# Designing a nanobody against ribosomal protein uL23

The target is uL23, a protein of the large ribosomal subunit from Thermoprotei. The sequence used here may cover just one domain.

Target sequence: MSVIRRFVLTEKALMLAEKENKITIIVDRSATKGVIKEQVEKLYGVKVEKVNTLITSRGEKKAIVKLAKENNAFDLLSRLGLL

Starting nanobody (VHH): DVQLVESGGGLVQAGGSLRLSCAASGFTFSGYMMYWGRQAPGKGREWVSGISRSGGGKAYASSVKGRFTISRDNAKNTLYLQMNNLKPEDTALYYCVKVEFGPDGEYVVGNPKRYWGQGTQVTVSS

Predicted starting complex, target first:
């Protein structure tokens, strides 16, 4: 159902959330940028400005998701109990 | 054993300031990102602020940004939270957390209880 597997909360990911308003997630390898945007917006009630993806050395798909300025990445992470 | 001891809490009037400290021992303090959390009565835990290993990277919840400043002194194994312009909504038990990272340097969600202190109470009166 959801392509979102987990949130990445490394030091780098937390700095991206603060400095660039981005969240970092691991998604299904088959997930497209469009599906990721749609599901993040639907599941978390935010607007997504941009999605970048890459494949990690472990073969997982990582998505770096920039939220629109109306939303705060840290507030989202806090609302979800991830911090 | 990891030990985190928070201090500096107290009763303060709205608009006032407090500086919290967290003394760390039992691990290489400079090797870990640290954060402050808080828990108000009847509410779940809330992340407040985080700081990189070197102290150069800092992050804040929007509810405290511009009012709170996190810092660390790696030579003294101490984490700080300067809280200015305090509001009654800031009333909570404040605690520091040693951030553990799993594979690929990812934060291990669900383990903060193993790596927190007892906390220091901050009470802000109107």
């Amino acid at each position: 159902m959801s392509v979102i597997r987990r949130f990445v909360l490394t030091e780098k990911a937390l700095m991206l959330a603060e400095k660039e308003n981005k969240i970092t997630i691991i998604v299904d390898r088959s997930a497209t940028k469009g599906v990721i945007k749609e599901q993040v917006e639907k599941l978390y009630g935010v607007k997504v400005e941009k999605v970048n993806t890459l494949i990690t050395s472990r073969g997982e798909k990582k998505a770096i998701v920039k939220l629109a300025k109306e939303n705060n990445a840290f507030d989202l992470l806090s609302r979800l109990g991830l911090l | 054993d990891v030990q985190l001891v928070e201090s500096g809490g107290g009763l303060v009037q709205a608009g006032g300031s407090l500086r919290l400290s967290c003394a760390a021992s039992g691990f290489t303090f400079s090797g870990y990102m640290m954060y402050w959390g808080r828990q108000a009565p009847g509410k779940g835990r809330e992340w407040v602020s985080g700081i990189s290993r070197s102290g150069g990277g800092k992050a804040y919840a929007s509810s405290v940004k511009g009012r709170f400043t996190i810092s660390r002194d790696n030579a003294k194994n101490t984490l700080y939270l300067q809280m200015n312009n305090l509001k009654p909504e800031d009333t909570a038990l404040y605690y520091c957390v040693k951030v553990e990272f799993g594979p690929d340097g990812e934060y291990v969600v669900g383990n903060p209880k193993r790596y927190w202190g007892q906390g220091t109470q901050v009470t802000v009166s109107s």

The target site includes a strand from R5 to V8, the loop residues L9 and T10, and a helical stretch carrying E11, L14, M15 and E18. It also takes in Y44, R58, E60 and much of the C-terminal segment from N72 to L83.

All structures and outcomes here are computed, reflecting predicted interface quality without experimental support. Each step makes one or two replacements in the parent, the best design so far, and is compared with it. Numbering is sequential along each chain and follows no antibody scheme.

## Step 1: G105S

G105S in CDR3 leaves the predicted likelihood of binding about the same. Neither version can be placed reliably on the target, so there are no contacts to interpret. The starting design remains the parent.

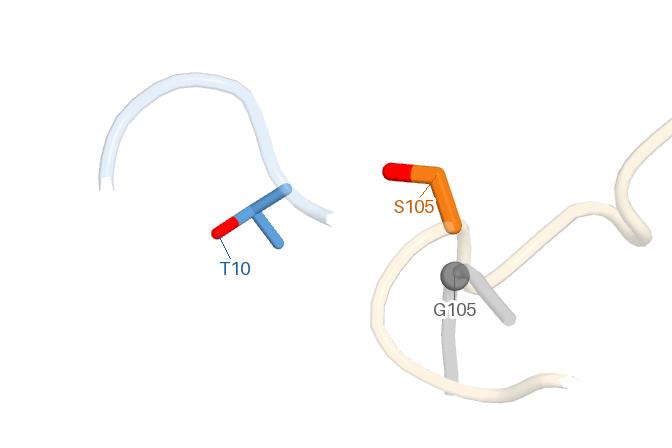
G105S near target T10, with the old binder overlaid on the new pose, the old residue in gray, the new in orange and the target in blue. These views use one predicted model apiece and draw its polar contacts as dashes; the discussion ignores those that don't recur across predictions.

## Step 2: Y107Q and P112V

With Y107Q and P112V in CDR3, the nanobody is more likely to bind, by the model. A credible binding arrangement emerges, in which Q107 hydrogen-bonds to target F7, backbone to backbone, and rests against target L9. V112 has no consistent partner. Removing a bulky ring or a rigid proline may let the loop align with the target strand, but neither replacement is tested alone. Both are carried forward.

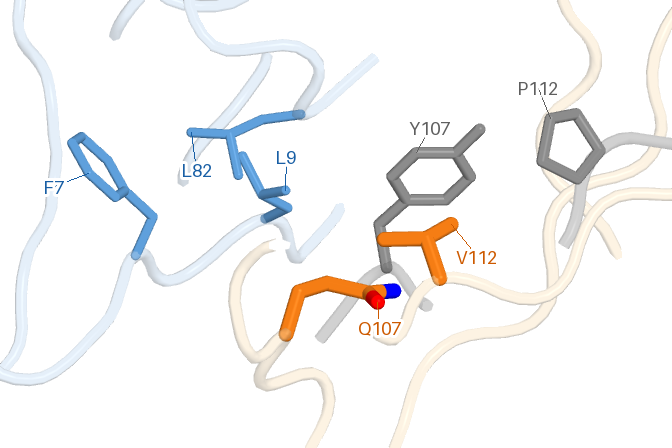
Y107Q and P112V with target F7, L9 and L82, the old binder overlaid on the new pose.

## Step 3: S52Y and F101Q

The predicted effect of S52Y in CDR2 with F101Q in CDR3 is neutral. Where serine only grazes target E11, tyrosine lies against target E11 and M15 and hydrogen-bonds to the latter's backbone. Q101 trades packing against target L9 for a hydrogen bond to its backbone. Binder R114 loses its hydrogen bond to the backbone of target L82, which may offset the gains. The parent stays.

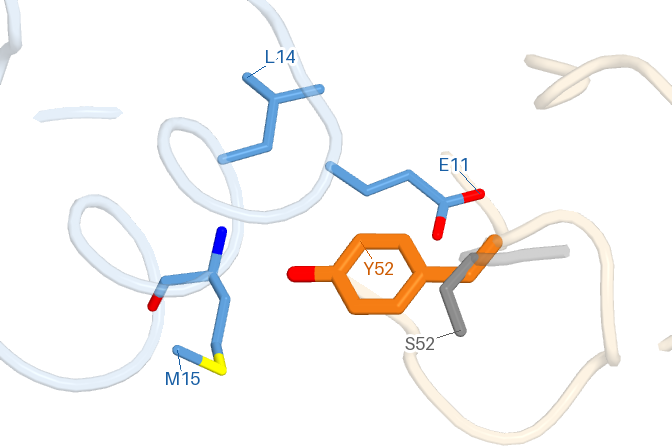
S52Y with target E11, L14 and M15.

## Step 4: R53P and G105E

Combining R53P in CDR2 with G105E in CDR3 has a negative predicted effect. In the parent, R53 engages target E11 through a salt bridge, packing and a backbone hydrogen bond, while the G105 backbone bonds to that of target T10. The variant has no reliable placement and is dropped. Proline removes both a positive charge and a backbone NH, and glutamate adds bulk at a close approach, so either could be responsible.

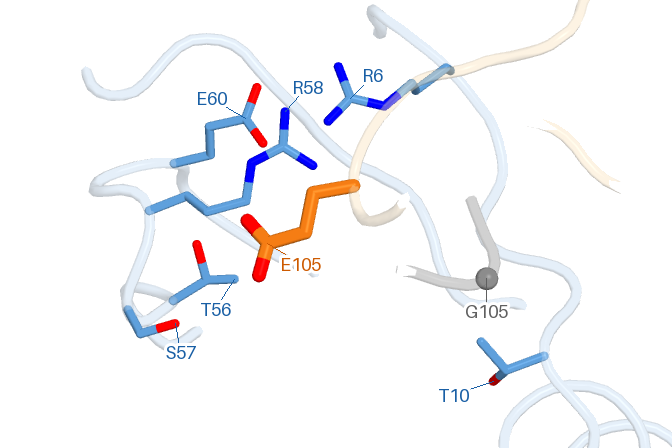
G105E overlaid on the parent's pose, with target residues including R6, T10, R58 and E60.

## Step 5: F101L

F101L in CDR3 makes no appreciable difference to predicted binding and is not kept. Phenylalanine sits against target L9, whereas the smaller leucine hardly reaches it. This suggests that the contact contributes little.

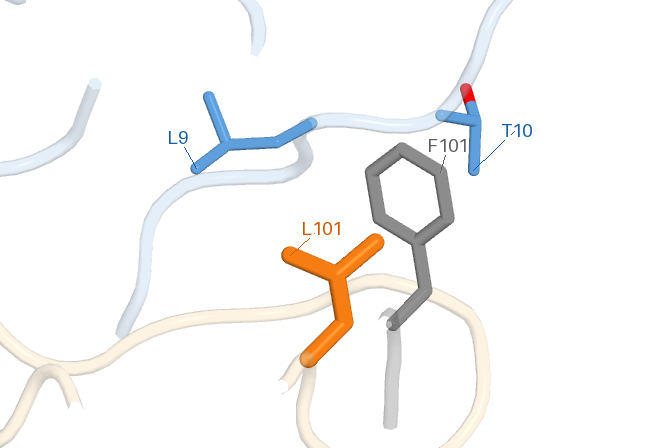
F101L beside target L9 and T10.

## Step 6: K58N and V112I

A design with K58N in CDR2 and V112I in CDR3 is about as likely to bind as the parent, by the model. Lysine and asparagine both only skim target E18, so no salt bridge is sacrificed. I112 reaches target L9, where valine has no steady contact, but the pair brings no net benefit. Neither is retained.

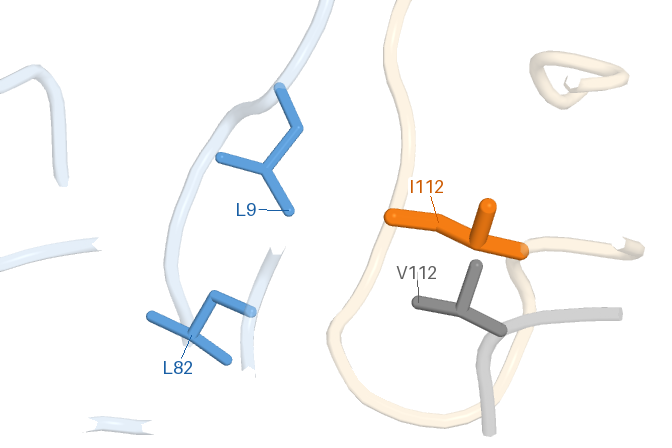
V112I with target L9 and L82.

## Step 7: G57M

For G57M in CDR2, the predicted effect is positive. Glycine makes only glancing contact with target M15, while methionine settles against it. A long, flexible, nonpolar side chain probably helps by covering this hydrophobic part of the helix. The variant becomes the parent.

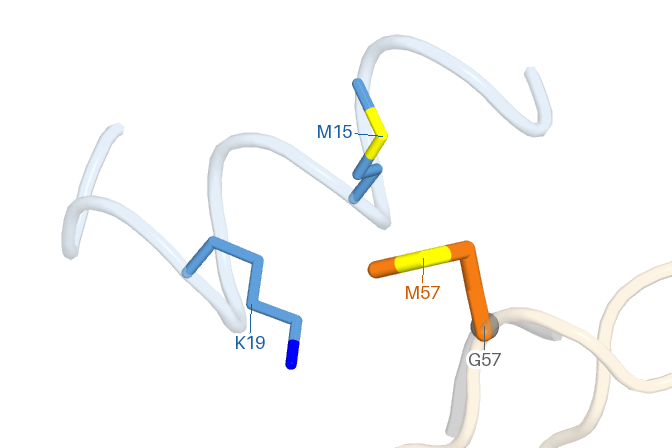
G57M with target M15 and K19.

## Step 8: A59G and G105F

A59G in CDR2 and G105F in CDR3 make the nanobody less likely to bind, by the model. The A59 methyl group rests on target F74, and glycine leaves only faint contact with target F74 and E18. F105 merely brushes target T10, as glycine does in this parent. Lost packing or an ill-fitting ring could explain the result, and the pair is discarded.

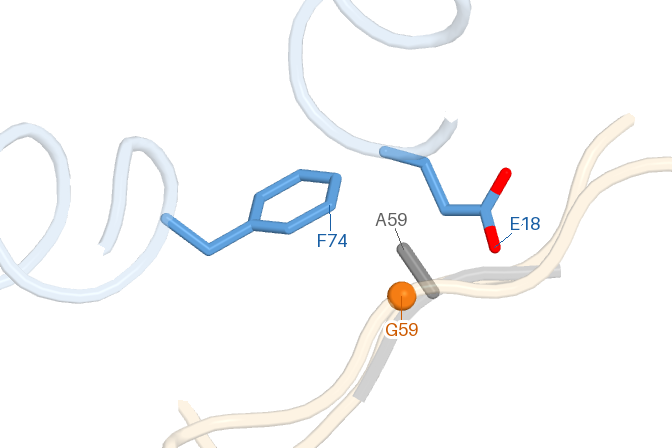
A59G with target E18 and F74.

## Step 9: D104Y and R114H

Together, the CDR3 replacements D104Y and R114H have a positive predicted effect. D104 has no stable partner, but tyrosine lies against target R58, and aromatic rings generally suit arginine's flat guanidinium group. H114 gives up a hydrogen bond to the backbone of target L83 and only grazes that residue, while binder Q107 gains contact with target L82. The added packing may outweigh the lost bond, though credit cannot be divided. Both replacements enter the parent.

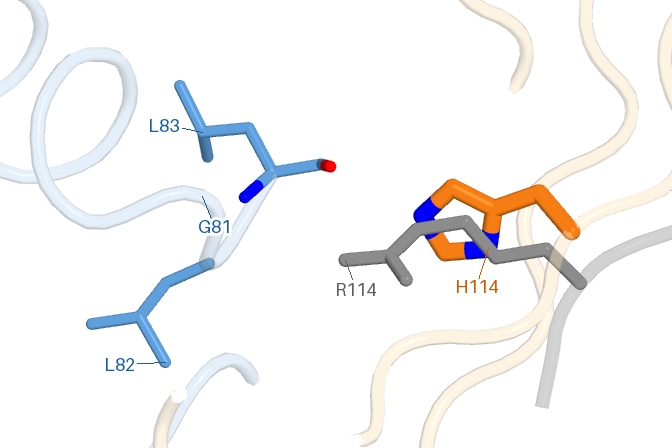
R114H with target G81, L82 and L83.

## Step 10: M57A

With M57A in CDR2, binding is less likely, by the model. M57 by now covers target L14 and M15, whereas alanine scarcely reaches M15. Nonpolar character seems insufficient without length, and methionine stays.

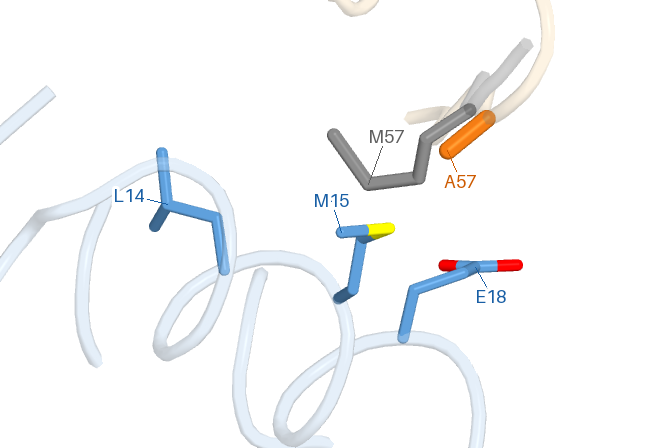
M57A with target L14, M15 and E18.

## Step 11: M57G

M57G restores the original CDR2 residue, and its predicted effect is negative. Packing against target L14 and M15 dwindles to a light touch on M15. This agrees with steps 7 and 10 in suggesting that a side chain must span the gap to the helix. The parent is unchanged.

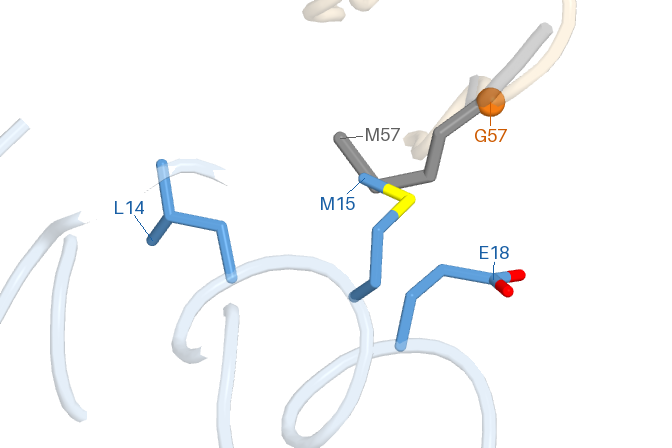
M57G with target L14, M15 and E18.

## Step 12: G105R and Q107M

Carrying G105R and Q107M in CDR3, the design is far less likely to bind, by the model. The main-chain hydrogen bonds from G105 to target L9 and from Q107 to target F7 disappear, and both new residues make only marginal contact. Binder V109 also comes away from target F7, and binder V112 from target L82. The loop appears to lift off the strand, perhaps because arginine cannot fit where glycine does, although this step cannot separate the replacements. Neither is kept.

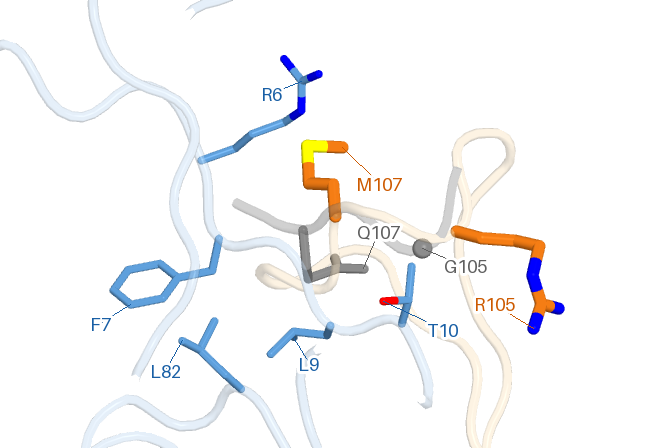
G105R and Q107M with target R6, F7, L9, T10 and L82.

## Step 13: S52T and V109I

S52T in CDR2 and V109I in CDR3 yield a design more likely to bind, by the model. T52 sits against target E11 as serine does. I109 keeps valine's contacts with target F7 and L82 and extends to target Y44 and L80, while binder M57 gains target E18. Better filling of the hydrophobic patch around I109 is a plausible cause, though that replacement is not isolated. Both are carried forward.

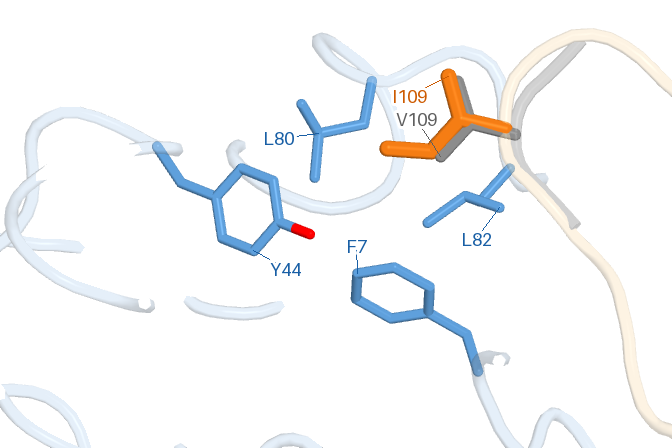
V109I with target F7, Y44, L80 and L82.

## Step 14: F101M

The predicted effect of F101M in CDR3 is neutral. Methionine lies against target L9 just as phenylalanine does, again suggesting that an aromatic ring is optional here. The parent keeps F101.

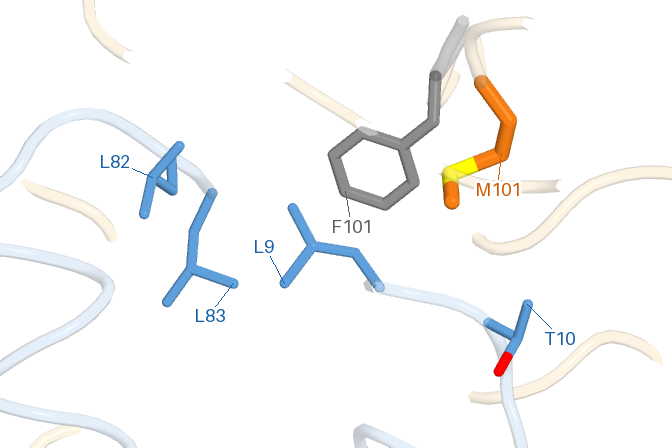
F101M with target L9, T10, L82 and L83.

## Step 15: Q107R and V108L

Q107R and V108L, neighbors in CDR3, have a strongly negative predicted effect. R107 retains glutamine's contacts and even adds a hydrogen bond to the backbone of target L82. However, L108 largely loses valine's contact with target R6, binder E106 leaves target V8, and binder I109 leaves target L80 and L82. The larger side chains may disturb the loop's fit at a cost the new bond cannot repay. The pair is dropped.

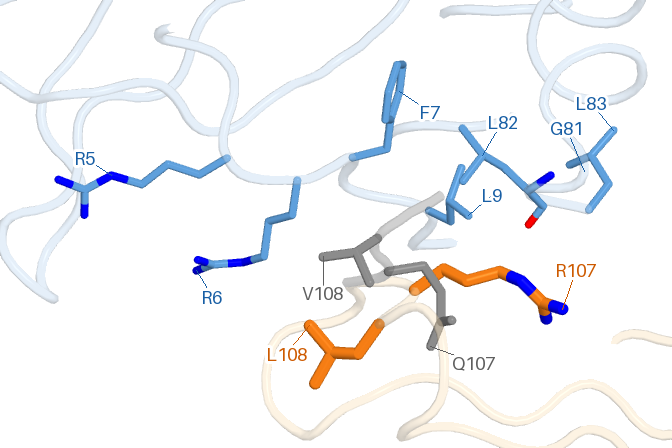
Q107R and V108L with target residues including R6, F7, L9 and L82.

## Step 16: E106I

After E106I in CDR3, the nanobody is much less likely to bind, by the model. E106 forms salt bridges with target R6 and R58 and rests on target V8, despite the like charge of target E60 nearby. Isoleucine only brushes target L9, and the binder shifts. G105 and Q107 lose their main-chain bonds to the target, and framework W47 leaves target S78, although binder F101 gains target T10. The glutamate probably anchors the loop in register, and it stays.

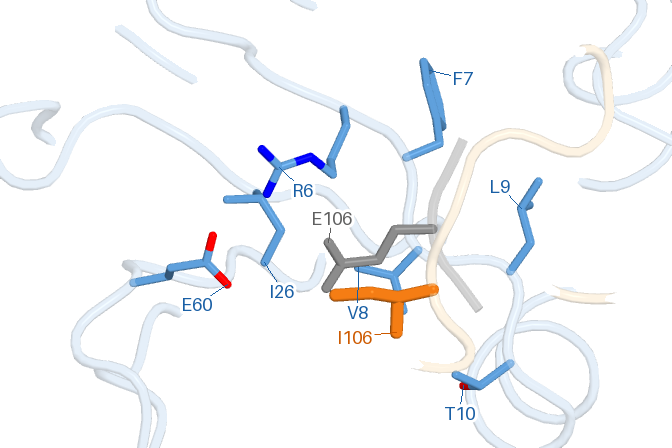
E106I with target residues including R6, V8, L9 and E60.

## Step 17: A59R and E106P

The predicted effect of A59R in CDR2 with E106P in CDR3 is strongly negative. No dependable binding arrangement remains. Proline cannot form the salt bridges to target R6 and R58, and arginine puts a large charged group where alanine meets target F74. Step 16 suggests that losing glutamate could explain much of this, leaving the role of A59R uncertain. The parent stands.

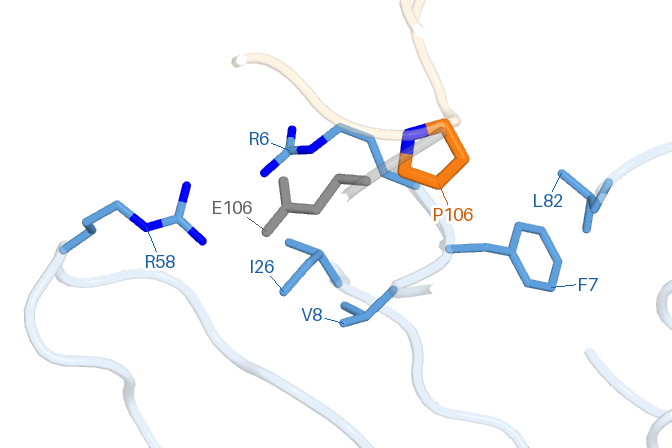
E106P overlaid on the parent's pose, with target residues including R6, V8 and R58.

## Step 18: T52L and I109M

T52L in CDR2 plus I109M in CDR3 makes binding less likely, by the model. L52 keeps contact with target E11 and adds target M15. M109 holds target F7, L80 and L82 but loses Y44. Branched isoleucine may fit this patch better than flexible methionine, though T52L could also contribute. Neither is adopted.

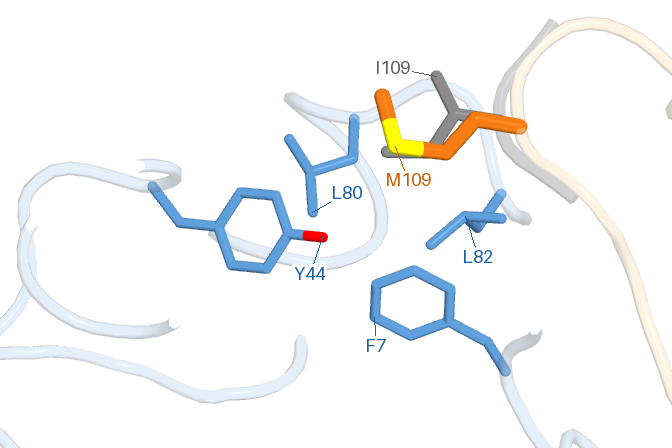
I109M with target F7, Y44, L80 and L82.

## Step 19: F101L and Q107M

F101L and Q107M in CDR3 leave predicted binding essentially unchanged, so the parent stays. Both new residues lie against target L9. M107 loses contact with target L82 but preserves the main-chain bond to target F7. This tolerance points to G105R as the likelier problem in step 12, although the parents differ.

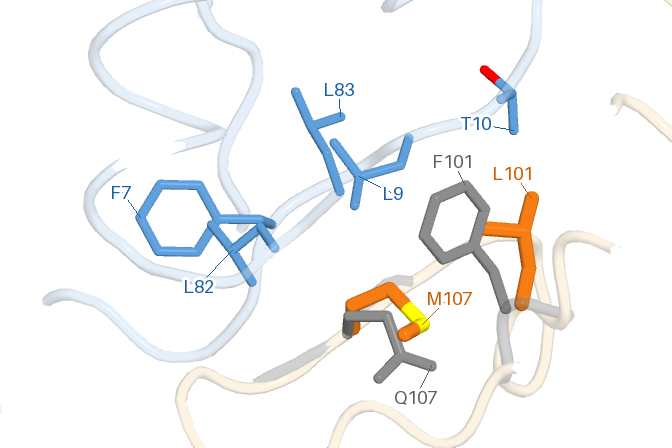
F101L and Q107M with target F7, L9, T10, L82 and L83.

## The resulting design

The best design is the one made in step 13. It carries S52T, G57M, D104Y, Y107Q, V109I, P112V and R114H. Its interface is confidently predicted, and it is far more likely to bind than the start, by the model.

Final sequence: DVQLVESGGGLVQAGGSLRLSCAASGFTFSGYMMYWGRQAPGKGREWVSGITRSGGMKAYASSVKGRFTISRDNAKNTLYLQMNNLKPEDTALYYCVKVEFGPYGEQVIGNVKHYWGQGTQVTVSS

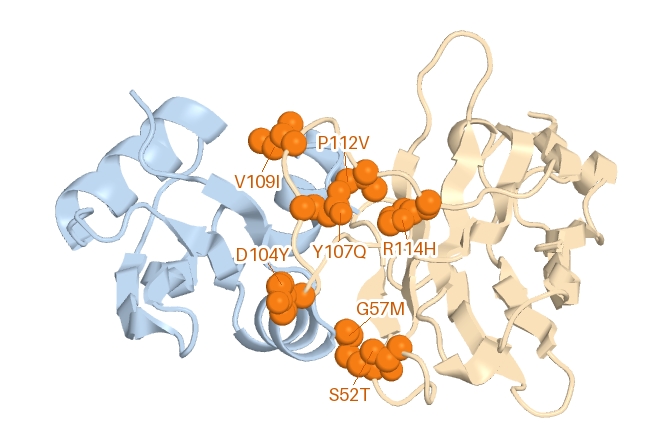
The final complex, with the target pale blue, the binder pale orange and side chains that differ from the start as orange spheres.

## What this target wants from a binder

The predictions favor a CDR3 that runs along the target strand, with main-chain bonds from G105 to target L9 and from Q107 to target F7. Between them, acidic E106 pairs with target R6 and R58. In CDR2, they favor a long nonpolar side chain, M57, over target L14 and M15. Single replacements directly support E106 and M57.

Paired replacements suggest branched, hydrophobic I109 for the target's F7, Y44, L80 and L82 patch, aromatic Y104 beside target R58, basic R53 at target E11, and small A59 against target F74. Framework W47 also contacts the target's C-terminal segment but is untested. Binder position 101 tolerates leucine or methionine, and 107 accepts methionine when its main-chain bond survives.

The predictions disfavor removing the charge at binder position 106 or shortening 57. With less certainty, they also argue against bulky residues at 105 and against enlarging 107 and 108 together. An added contact is not expected to help if it unseats the rest of the loop.